Student: The target is the PI3K-ABD domain of phosphatidylinositol 3-kinase 1 from Dictyostelium discoideum: IKTSFNILFLMPNQSKKILQVKGSDTIENLKERIISDYLFNNNSNNNNNNCKYGADSYLILDFNDNPMERSLVLNKSDYILDKRAQGLIPKLKVIEKS

The starting binder is an antibody Fv, numbered sequentially along each chain: VH: QVQLQESGPGLVKPSETLSLTCTVSGFSVSDNVLHWVRQAPGKGLEWLGVIDYKGKVTYNTPFTSRLTISVDTSKNQFSLKLSSVTAADTAVYYCARDDYSYFDHWGQGTLVTVSS VL: EIVLTQSPDFQSVTPKEKVTITCRASQSDDIIVHWYQQKPDQSPKLLIKHDNQLVSGIPSRFSGSGSGTDFTLTINSLEAEDAATYYCQQRTESPLTFGQGTKLEIK

Co-folded model of the target and the binder:
């Protein structure tokens, strides 16, 4: 079945995370998964910010710096589809809202 | 069982067109992303291009004027044509399946020699 | 285009030794690499995906790591069957590129 693929996320601390996703996932689904792990690991390292920085404090961008809408289904994203058509692992950025 | 097999002439004259076919089994060409890679004798791997399940092709830049990758869904095959060949095009040619992360299956490769 | 430069080009090694092969990307620390093994007259075989994930069926003596633009493949106790050429590959930027290869031979 061709509904699963990988996305490379560049996290705010410049770390790289690979997430296996489905074409039916939304940006919000991915954001919840990737940010929860990021916040947990970073709060453990930093000791003090666990409750203040939920997923809503972050944005997902494509590598053209365009925001990805929360409700966007991955199989409906022109960006994701174009990268997959080129045989690429799509890349996304996670940034903190200012 | 997934298999890929390259076929075509092993010898091509300079200035002519190199034509290869990758015949696949265990999956449909219309459902997959497929790549061509070559390797000159004693040299490294060189990516040539890719065709996706909708027939969209992306070529490596040096080959855009000479390379055509196509698919025939009725024969479960995809093909490579490289025009105006020279001795520099002598290589083992591989086809490979893309599982959306890495090349999970490769053909055994076929040597094509360009000789005048 | 991202150029991957491997080091060394060639190494003659003794069984049981630890071997480290490096791959350096010409730009950007937002890529990941895969590592392939190619034995004479054979197709490439995937060993490590996504910098450091060992492919099922590959011996645990193989491992990988990556940081920034620098990536490594390590063989912790070389076996005679590991004599081969090793390639890194990236596919997060078009065109897809491979390193030039590292050939390992047994002394």
């Amino acid at each position: 079945i061709k509904t699963s693929f990988n996305i490379l996320f560049l996290m705010p601390n410049q770390s790289k995370k690979i997430l296996q996703v489905k074409g039916s996932d939304t940006i919000e689904n991915l954001k919840e998964r990737i940010i929860s792990d990021y916040l947990f690991n970073n709060n453990s390292n930093n000791n003090n910010n666990n409750c203040k920085y939920g997923a809503d404090s972050y944005l997902i961008l494509d590598f053209n710096d365009n925001p990805m809408e929360r409700s966007l289904v991955l199989n409906k994203s022109d960006y994701i589809l174009d990268k997959r058509a080129q045989g690429l692992i799509p890349k996304l950025k996670v940034i903190e809202k200012s | 069982q997934v298999q890929l097999q390259e076929s075509g002439p092993g010898l091509v004259k300079p200035s002519e067109t190199l034509s290869l076919t990758c015949t696949v089994s265990g999956f449909s060409v219309s459902d997959n992303v497929l790549h061509w890679v070559r390797q000159a004798p004693g040299k490294g791997l060189e990516w040539l291009g890719v065709i996706d399940y909708k027939g969209k092709v992306t070529y490596n830049t040096p080959f855009t004027s000479r390379l055509t990758i196509s698919v025939d869904t009725s024969k479960n095959q995809f093909s490579l044509k490289l025009s105006s060949v020279t001795a520099a095009d002598t290589a083992v040619y591989y086809c490979a399946r893309d599982d959306y992360s890495y090349f999970d299956h490769w053909g055994q490769g076929t040597l094509v020699t360009v000789s005048s | 285009e991202i150029v991957l430069t491997q080091s060394p080009d060639f190494q003659s090694v003794t069984p049981k030794e630890k071997v480290t092969i490096t791959c350096r990307a010409s730009q950007s620390d937002d890529i990941i690499v895969h590592w392939y093994q190619q034995k004479p007259d054979q197709s490439p075989k995937l060993l490590i995906k996504h910098d450091n994930q060992l492919v099922s069926g590959i011996p645990s003596r193989f491992s990988g790591s990556g940081s920034g633009t620098d990536f490594t493949l390590t063989i912790n106790s070389l076996e005679a069957e590991d004599a081969a050429t090793y390639y890194c590959q990236q596919r997060t930027e078009s065109p897809l590129t491979f390193g030039q290869g590292t050939k390992l031979e047994i002394k």

Where do they meet?

Tutor: VL covers a hydrophobic patch formed by target L8, I18, F63 and I89, and makes salt bridges to target K16 and K91. On VH, CDR-H2 meets the target helix carrying D82, A85 and Q86, while CDR-H3 reaches the strand at target F5 and N6. All the structures and outcomes we discuss are computed predictions, with no laboratory measurement behind them.

Student: The first candidate has N to E at position 32 of VH, in CDR-H1. The asparagine has no consistent target contact. What happens?

Tutor: This is predicted to impair binding, so the starting design remains the running best. The glutamate forms a salt bridge with target K2, but CDR-H3 loses side-chain contacts with target F5, N6 and R84. Those losses may outweigh the new charge pair.

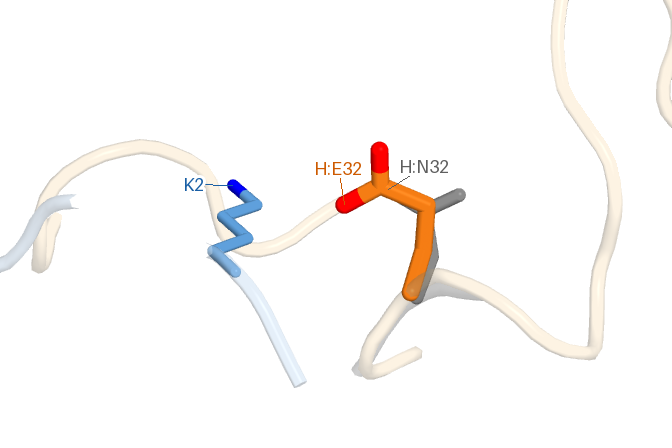
N to E at VH position 32 beside target K2, with the old side chain gray, the new one orange and the target blue. In every panel, a dashed line is a polar contact in that particular model; the text counts only contacts that most of the models share.

Student: What about Y to K at position 100 of VH? The tyrosine rests against target F5 and R84.

Tutor: It is predicted to be tolerated, but brings no gain and is not kept. Lysine lies along target S4 and hydrogen-bonds to Q20, while its backbone bonds to target N6. A long polar side chain apparently offers a fair exchange for the ring.

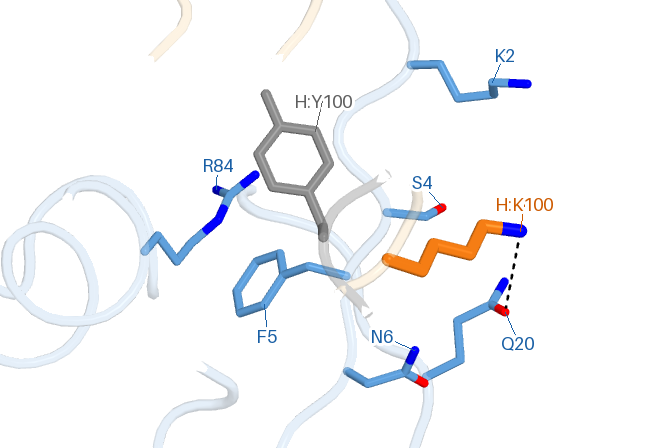
Y to K at VH position 100, with target S4, F5, N6, Q20 and R84.

Student: And D to W at position 52 of VH, where aspartate touches target A85?

Tutor: Predicted binding is about the same, so aspartate stays. Tryptophan spreads over target L81, R84 and A85, but VH Y100 and S101 lose contacts, which may cancel the benefit of covering more helix.

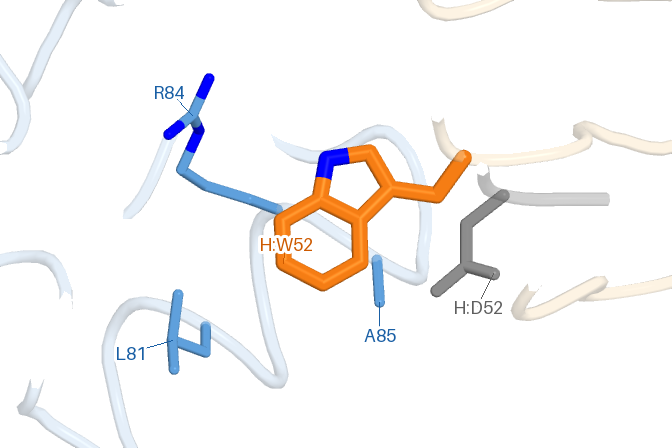
D to W at VH position 52, with target L81, R84 and A85.

Student: In CDR-L3, VL E93 makes a salt bridge with target K91. How does E to W at position 93 fare?

Tutor: It is predicted to be severely damaging and is dropped. Tryptophan only grazes target L88 and K91, and VL D30 loses its own bridge to that lysine. The likely cost is leaving a positive charge without its partners while gaining almost no packing.

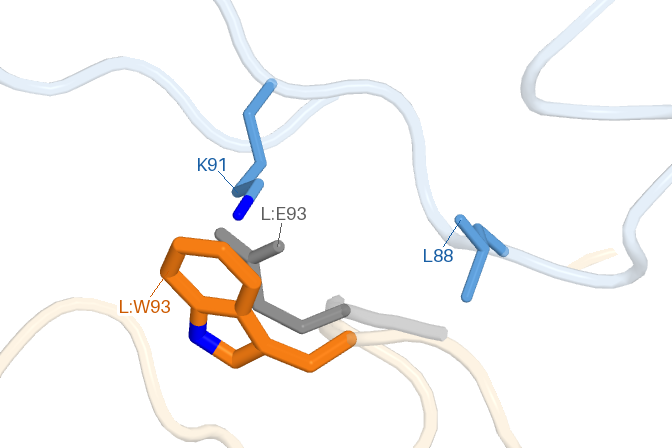
E to W at VL position 93, with target L88 and K91.

Student: What does Y to I at position 53 of VH do? This CDR-H2 tyrosine has no stable partner on the target.

Tutor: The replacement is predicted to be neutral and is not adopted. Isoleucine finds no partner either, which may be why it matters little, though some contacts shift elsewhere.

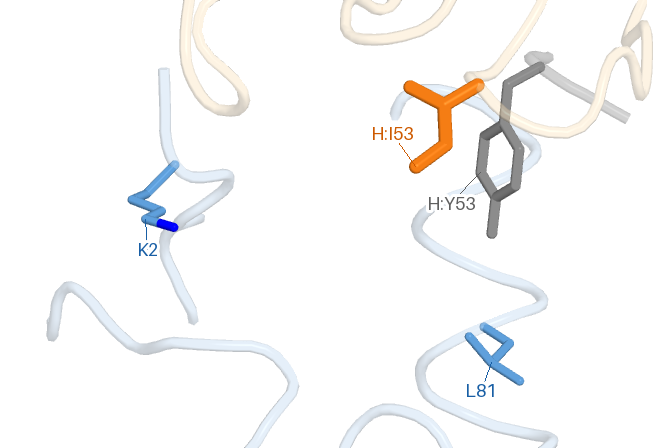
Y to I at VH position 53, with target K2 and L81.

Student: The next candidate combines K to R at position 56 of VH with R to V at position 91 of VL. The lysine pairs with target D82. The VL arginine touches target I89 and hydrogen-bonds to the backbone at G87 and I89.

Tutor: Together they are predicted to improve binding, and both enter the running best. VL V91 keeps only the backbone-to-backbone bond with target I89, and VH R56 just brushes target L81 and A85. Meanwhile VH Y100 leaves target R84 and gains S4, N6 and Q20. The local contacts do not explain the gain, and neither replacement can be credited alone.

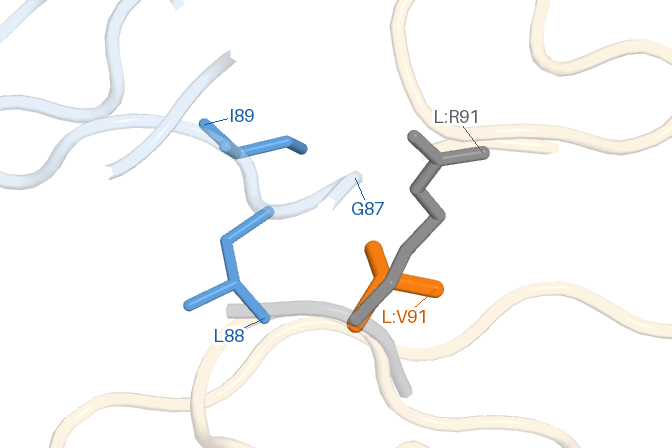
R to V at VL position 91, with target G87, L88 and I89.

Student: How about H to I at position 50 of VL, a CDR-L2 residue that leans on target I18?

Tutor: It is predicted to be tolerated without advantage, so histidine remains. Isoleucine leans on the same residue, suggesting that either shape supplies enough packing.

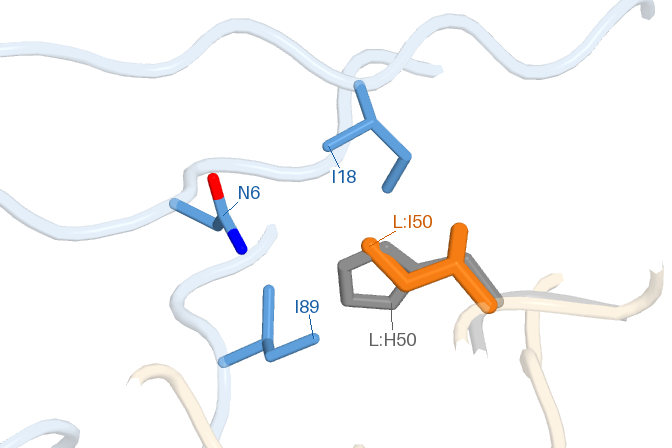
H to I at VL position 50, with target N6, I18 and I89.

Student: And S to T at position 94 of VL? The serine sits against target L88.

Tutor: That is predicted to be damaging, and serine is retained. Threonine still meets target L88, but VH loses contacts with target I1, K2 and N6 while gaining others. The extra methyl might nudge the whole Fv, though the contacts give no clear cause.

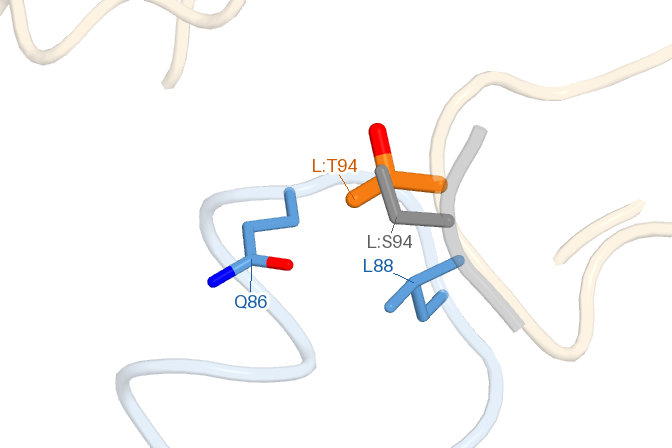
S to T at VL position 94, with target Q86 and L88.

Student: VH Y53 still has no lasting contact. What comes of Y to L at position 53?

Tutor: Predicted binding hardly moves, and tyrosine stays. Leucine reaches target T3, while VH D99 loses its salt bridge with target K2. Taken with isoleucine, this suggests the position accepts various hydrophobic side chains.

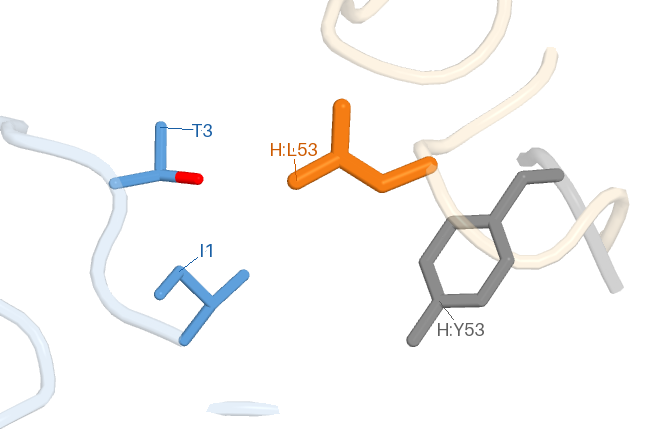
Y to L at VH position 53, with target I1 and T3.

Student: Next is D to V at position 30 of VL, in CDR-L1. In the running best, the aspartate only skims target L8, K16, F63 and K91.

Tutor: This is predicted to be advantageous and joins the running best. Valine nestles against target L8, L10, K16 and F63, and its backbone hydrogen-bonds to target K91. Despite the nearby lysines, this spot is largely nonpolar, so a compact hydrophobic group probably suits it better than a carboxylate, which is costly to take out of water.

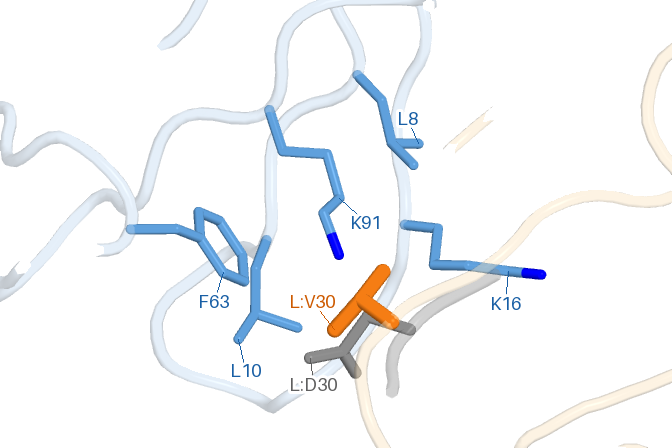
D to V at VL position 30, with target L8, L10, K16, F63 and K91.

Student: What if VL takes both V to W at position 30 and L to H at position 96? The valine occupies that patch, and the leucine lightly touches target Q86, G87 and L88.

Tutor: The pair is predicted to impair binding, so neither is kept. Tryptophan contacts target L10, Q14, K16 and F63, but loses L8 and the bond to K91. Histidine bonds to the backbone of target Q86 and meets G87 and L88. Tryptophan may be too bulky, but histidine could also be responsible.

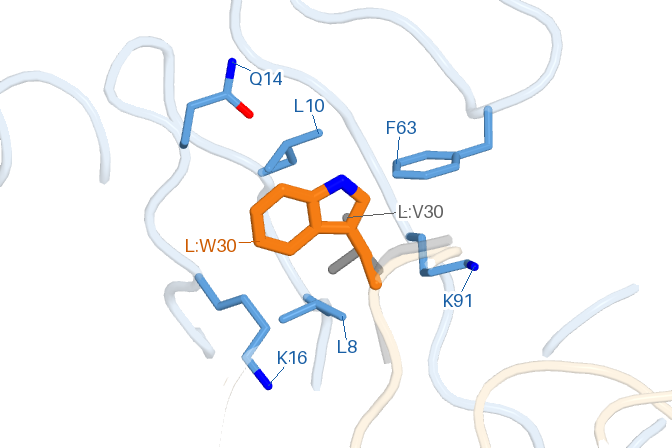
V to W at VL position 30, with target L8, L10, Q14, K16, F63 and K91.

Student: VH T58 lies against target Q86. What does T to S at position 58 change?

Tutor: Very little in predicted binding, so threonine is retained. Serine still touches target Q86, implying that the methyl group is dispensable for that contact.

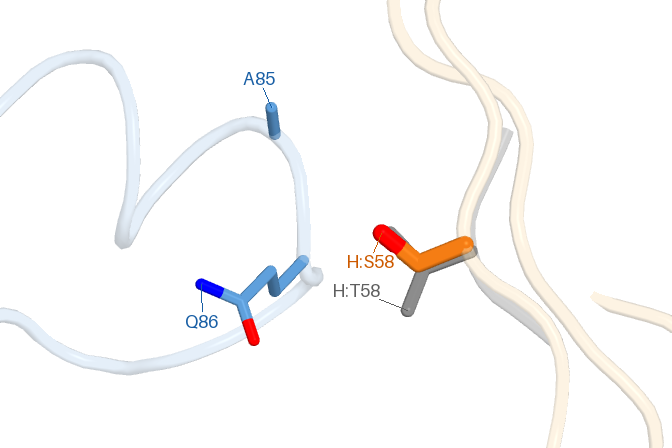
T to S at VH position 58, with target A85 and Q86.

Student: And T to V at position 92 of VL, where threonine contacts target I89 and K91?

Tutor: It is predicted to be tolerated, leaving the running best unchanged. Valine has nearly the same shape and touches the same residues, so shape probably counts for more here than the hydroxyl.

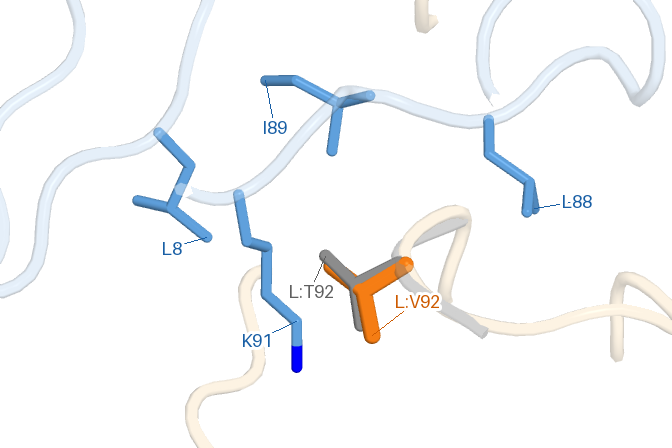
T to V at VL position 92, with target L8, L88, I89 and K91.

Student: Another candidate has V to Y at position 50 and Y to E at position 53, both in VH. The valine touches target Q86, and the tyrosine now touches target I1.

Tutor: This is predicted to impair binding greatly and is discarded. The new tyrosine hydrogen-bonds to the backbone of target A85, Q86 and G87, while the glutamate scarcely reaches target R84. VH T58 and Y100 both lose packing. The larger ring may crowd the helix, or the added charge may be poorly placed; the two effects cannot be separated.

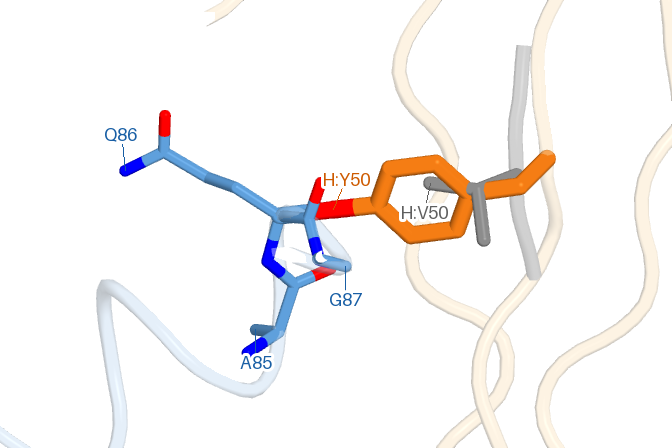
V to Y at VH position 50, with target A85, Q86 and G87.

Student: What about V to T at position 33 of VH, a CDR-H1 residue with no regular target contact?

Tutor: It is predicted to be slightly advantageous and is carried forward. Threonine makes no regular contact either. Elsewhere, VH V50 gains target G87, VH R56 bonds to the backbone of target L81, and VL S94 gains target Q86, while VH Y100 loses a bond to target N6. Any benefit is presumably indirect, perhaps through loop positioning.

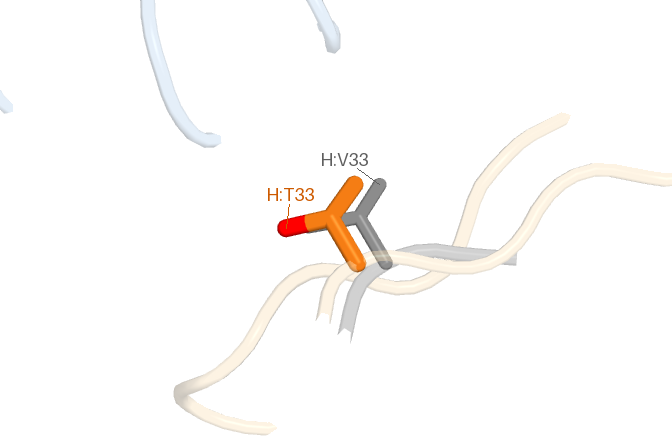
V to T at VH position 33, with no target residue close enough to draw.

Student: Now take T to M at position 92 with L to H at position 96, both in VL. The threonine meets target I89 and K91, and the leucine still only grazes target Q86, G87 and L88.

Tutor: The combination is predicted to be damaging and is left behind. Methionine adds target L8, and histidine again bonds to the backbone of target Q86. However, VL E93 loses its salt bridge to target K91, a plausible cost even though VL D29 gains one. Both candidates with this histidine fare worse, which makes it suspect, but it never appears alone.

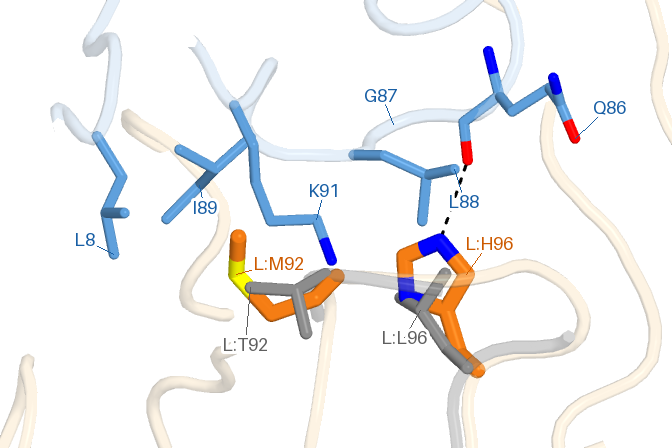
T to M at VL position 92 and L to H at VL position 96, with target L8, Q86, G87, L88, I89 and K91.

Student: And I to L at position 32 of VL? The isoleucine sits against target L8, K16 and I89.

Tutor: Predicted binding is essentially level, so isoleucine stays. Leucine holds target L8 and I89 and trades K16 for I18, apparently an even exchange within the hydrophobic patch.

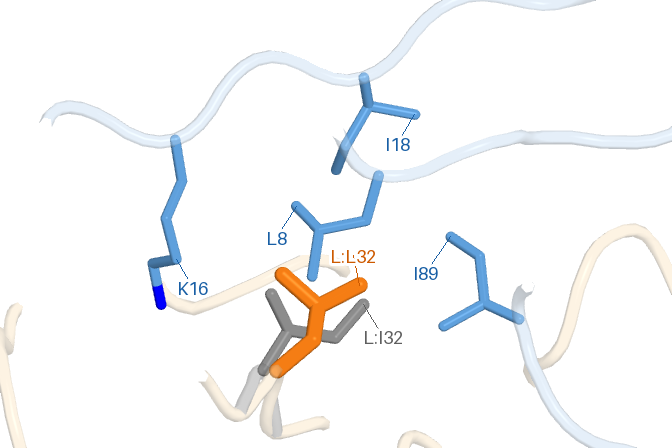
I to L at VL position 32, with target L8, K16, I18 and I89.

Student: Which design is best overall?

Tutor: The one with V to T at position 33 and K to R at position 56 in VH, plus D to V at position 30 and R to V at position 91 in VL. It is predicted to bind far better than the start, and its interface is modelled with confidence.

Its sequence is: VH: QVQLQESGPGLVKPSETLSLTCTVSGFSVSDNTLHWVRQAPGKGLEWLGVIDYKGRVTYNTPFTSRLTISVDTSKNQFSLKLSSVTAADTAVYYCARDDYSYFDHWGQGTLVTVSS VL: EIVLTQSPDFQSVTPKEKVTITCRASQSDVIIVHWYQQKPDQSPKLLIKHDNQLVSGIPSRFSGSGSGTDFTLTINSLEAEDAATYYCQQVTESPLTFGQGTKLEIK

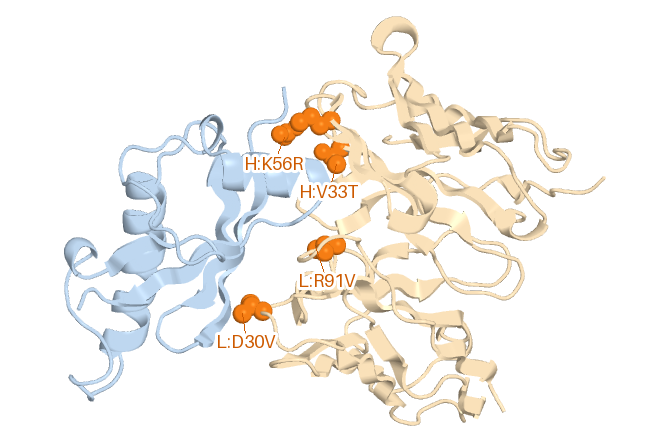
The whole final complex, with the target pale blue, the binder pale orange and side chains that differ from the start as orange spheres.

Student: So what does this target want from a binder?

Tutor: The predictions favor modestly sized hydrophobic side chains at VL positions 30 and 32, covering target L8, L10, F63 and I89. Valine at VL position 30 is the clearest single gain. Around that patch, they favor keeping the acidic VL E93 paired with target K91, and a small serine at VL position 94. VL D51 also pairs with target K16, and VL position 91 holds target I89 through its backbone, so it needs no long side chain.

In VH, V50, D52, R56 and T58 line the target helix, and Y100 covers the strand. Positions 52, 53, 58 and 100 of that chain show some latitude.

The predictions argue against tryptophan at VL position 93, threonine at VL position 94 and glutamate at VH position 32. Less certainly, because they come in paired replacements, they disfavor large aromatics at VL position 30 and VH position 50, histidine at VL position 96 and glutamate at VH position 53. Several of these add a hydrogen bond or salt bridge, so weigh each new contact against what the rest of the interface gives up.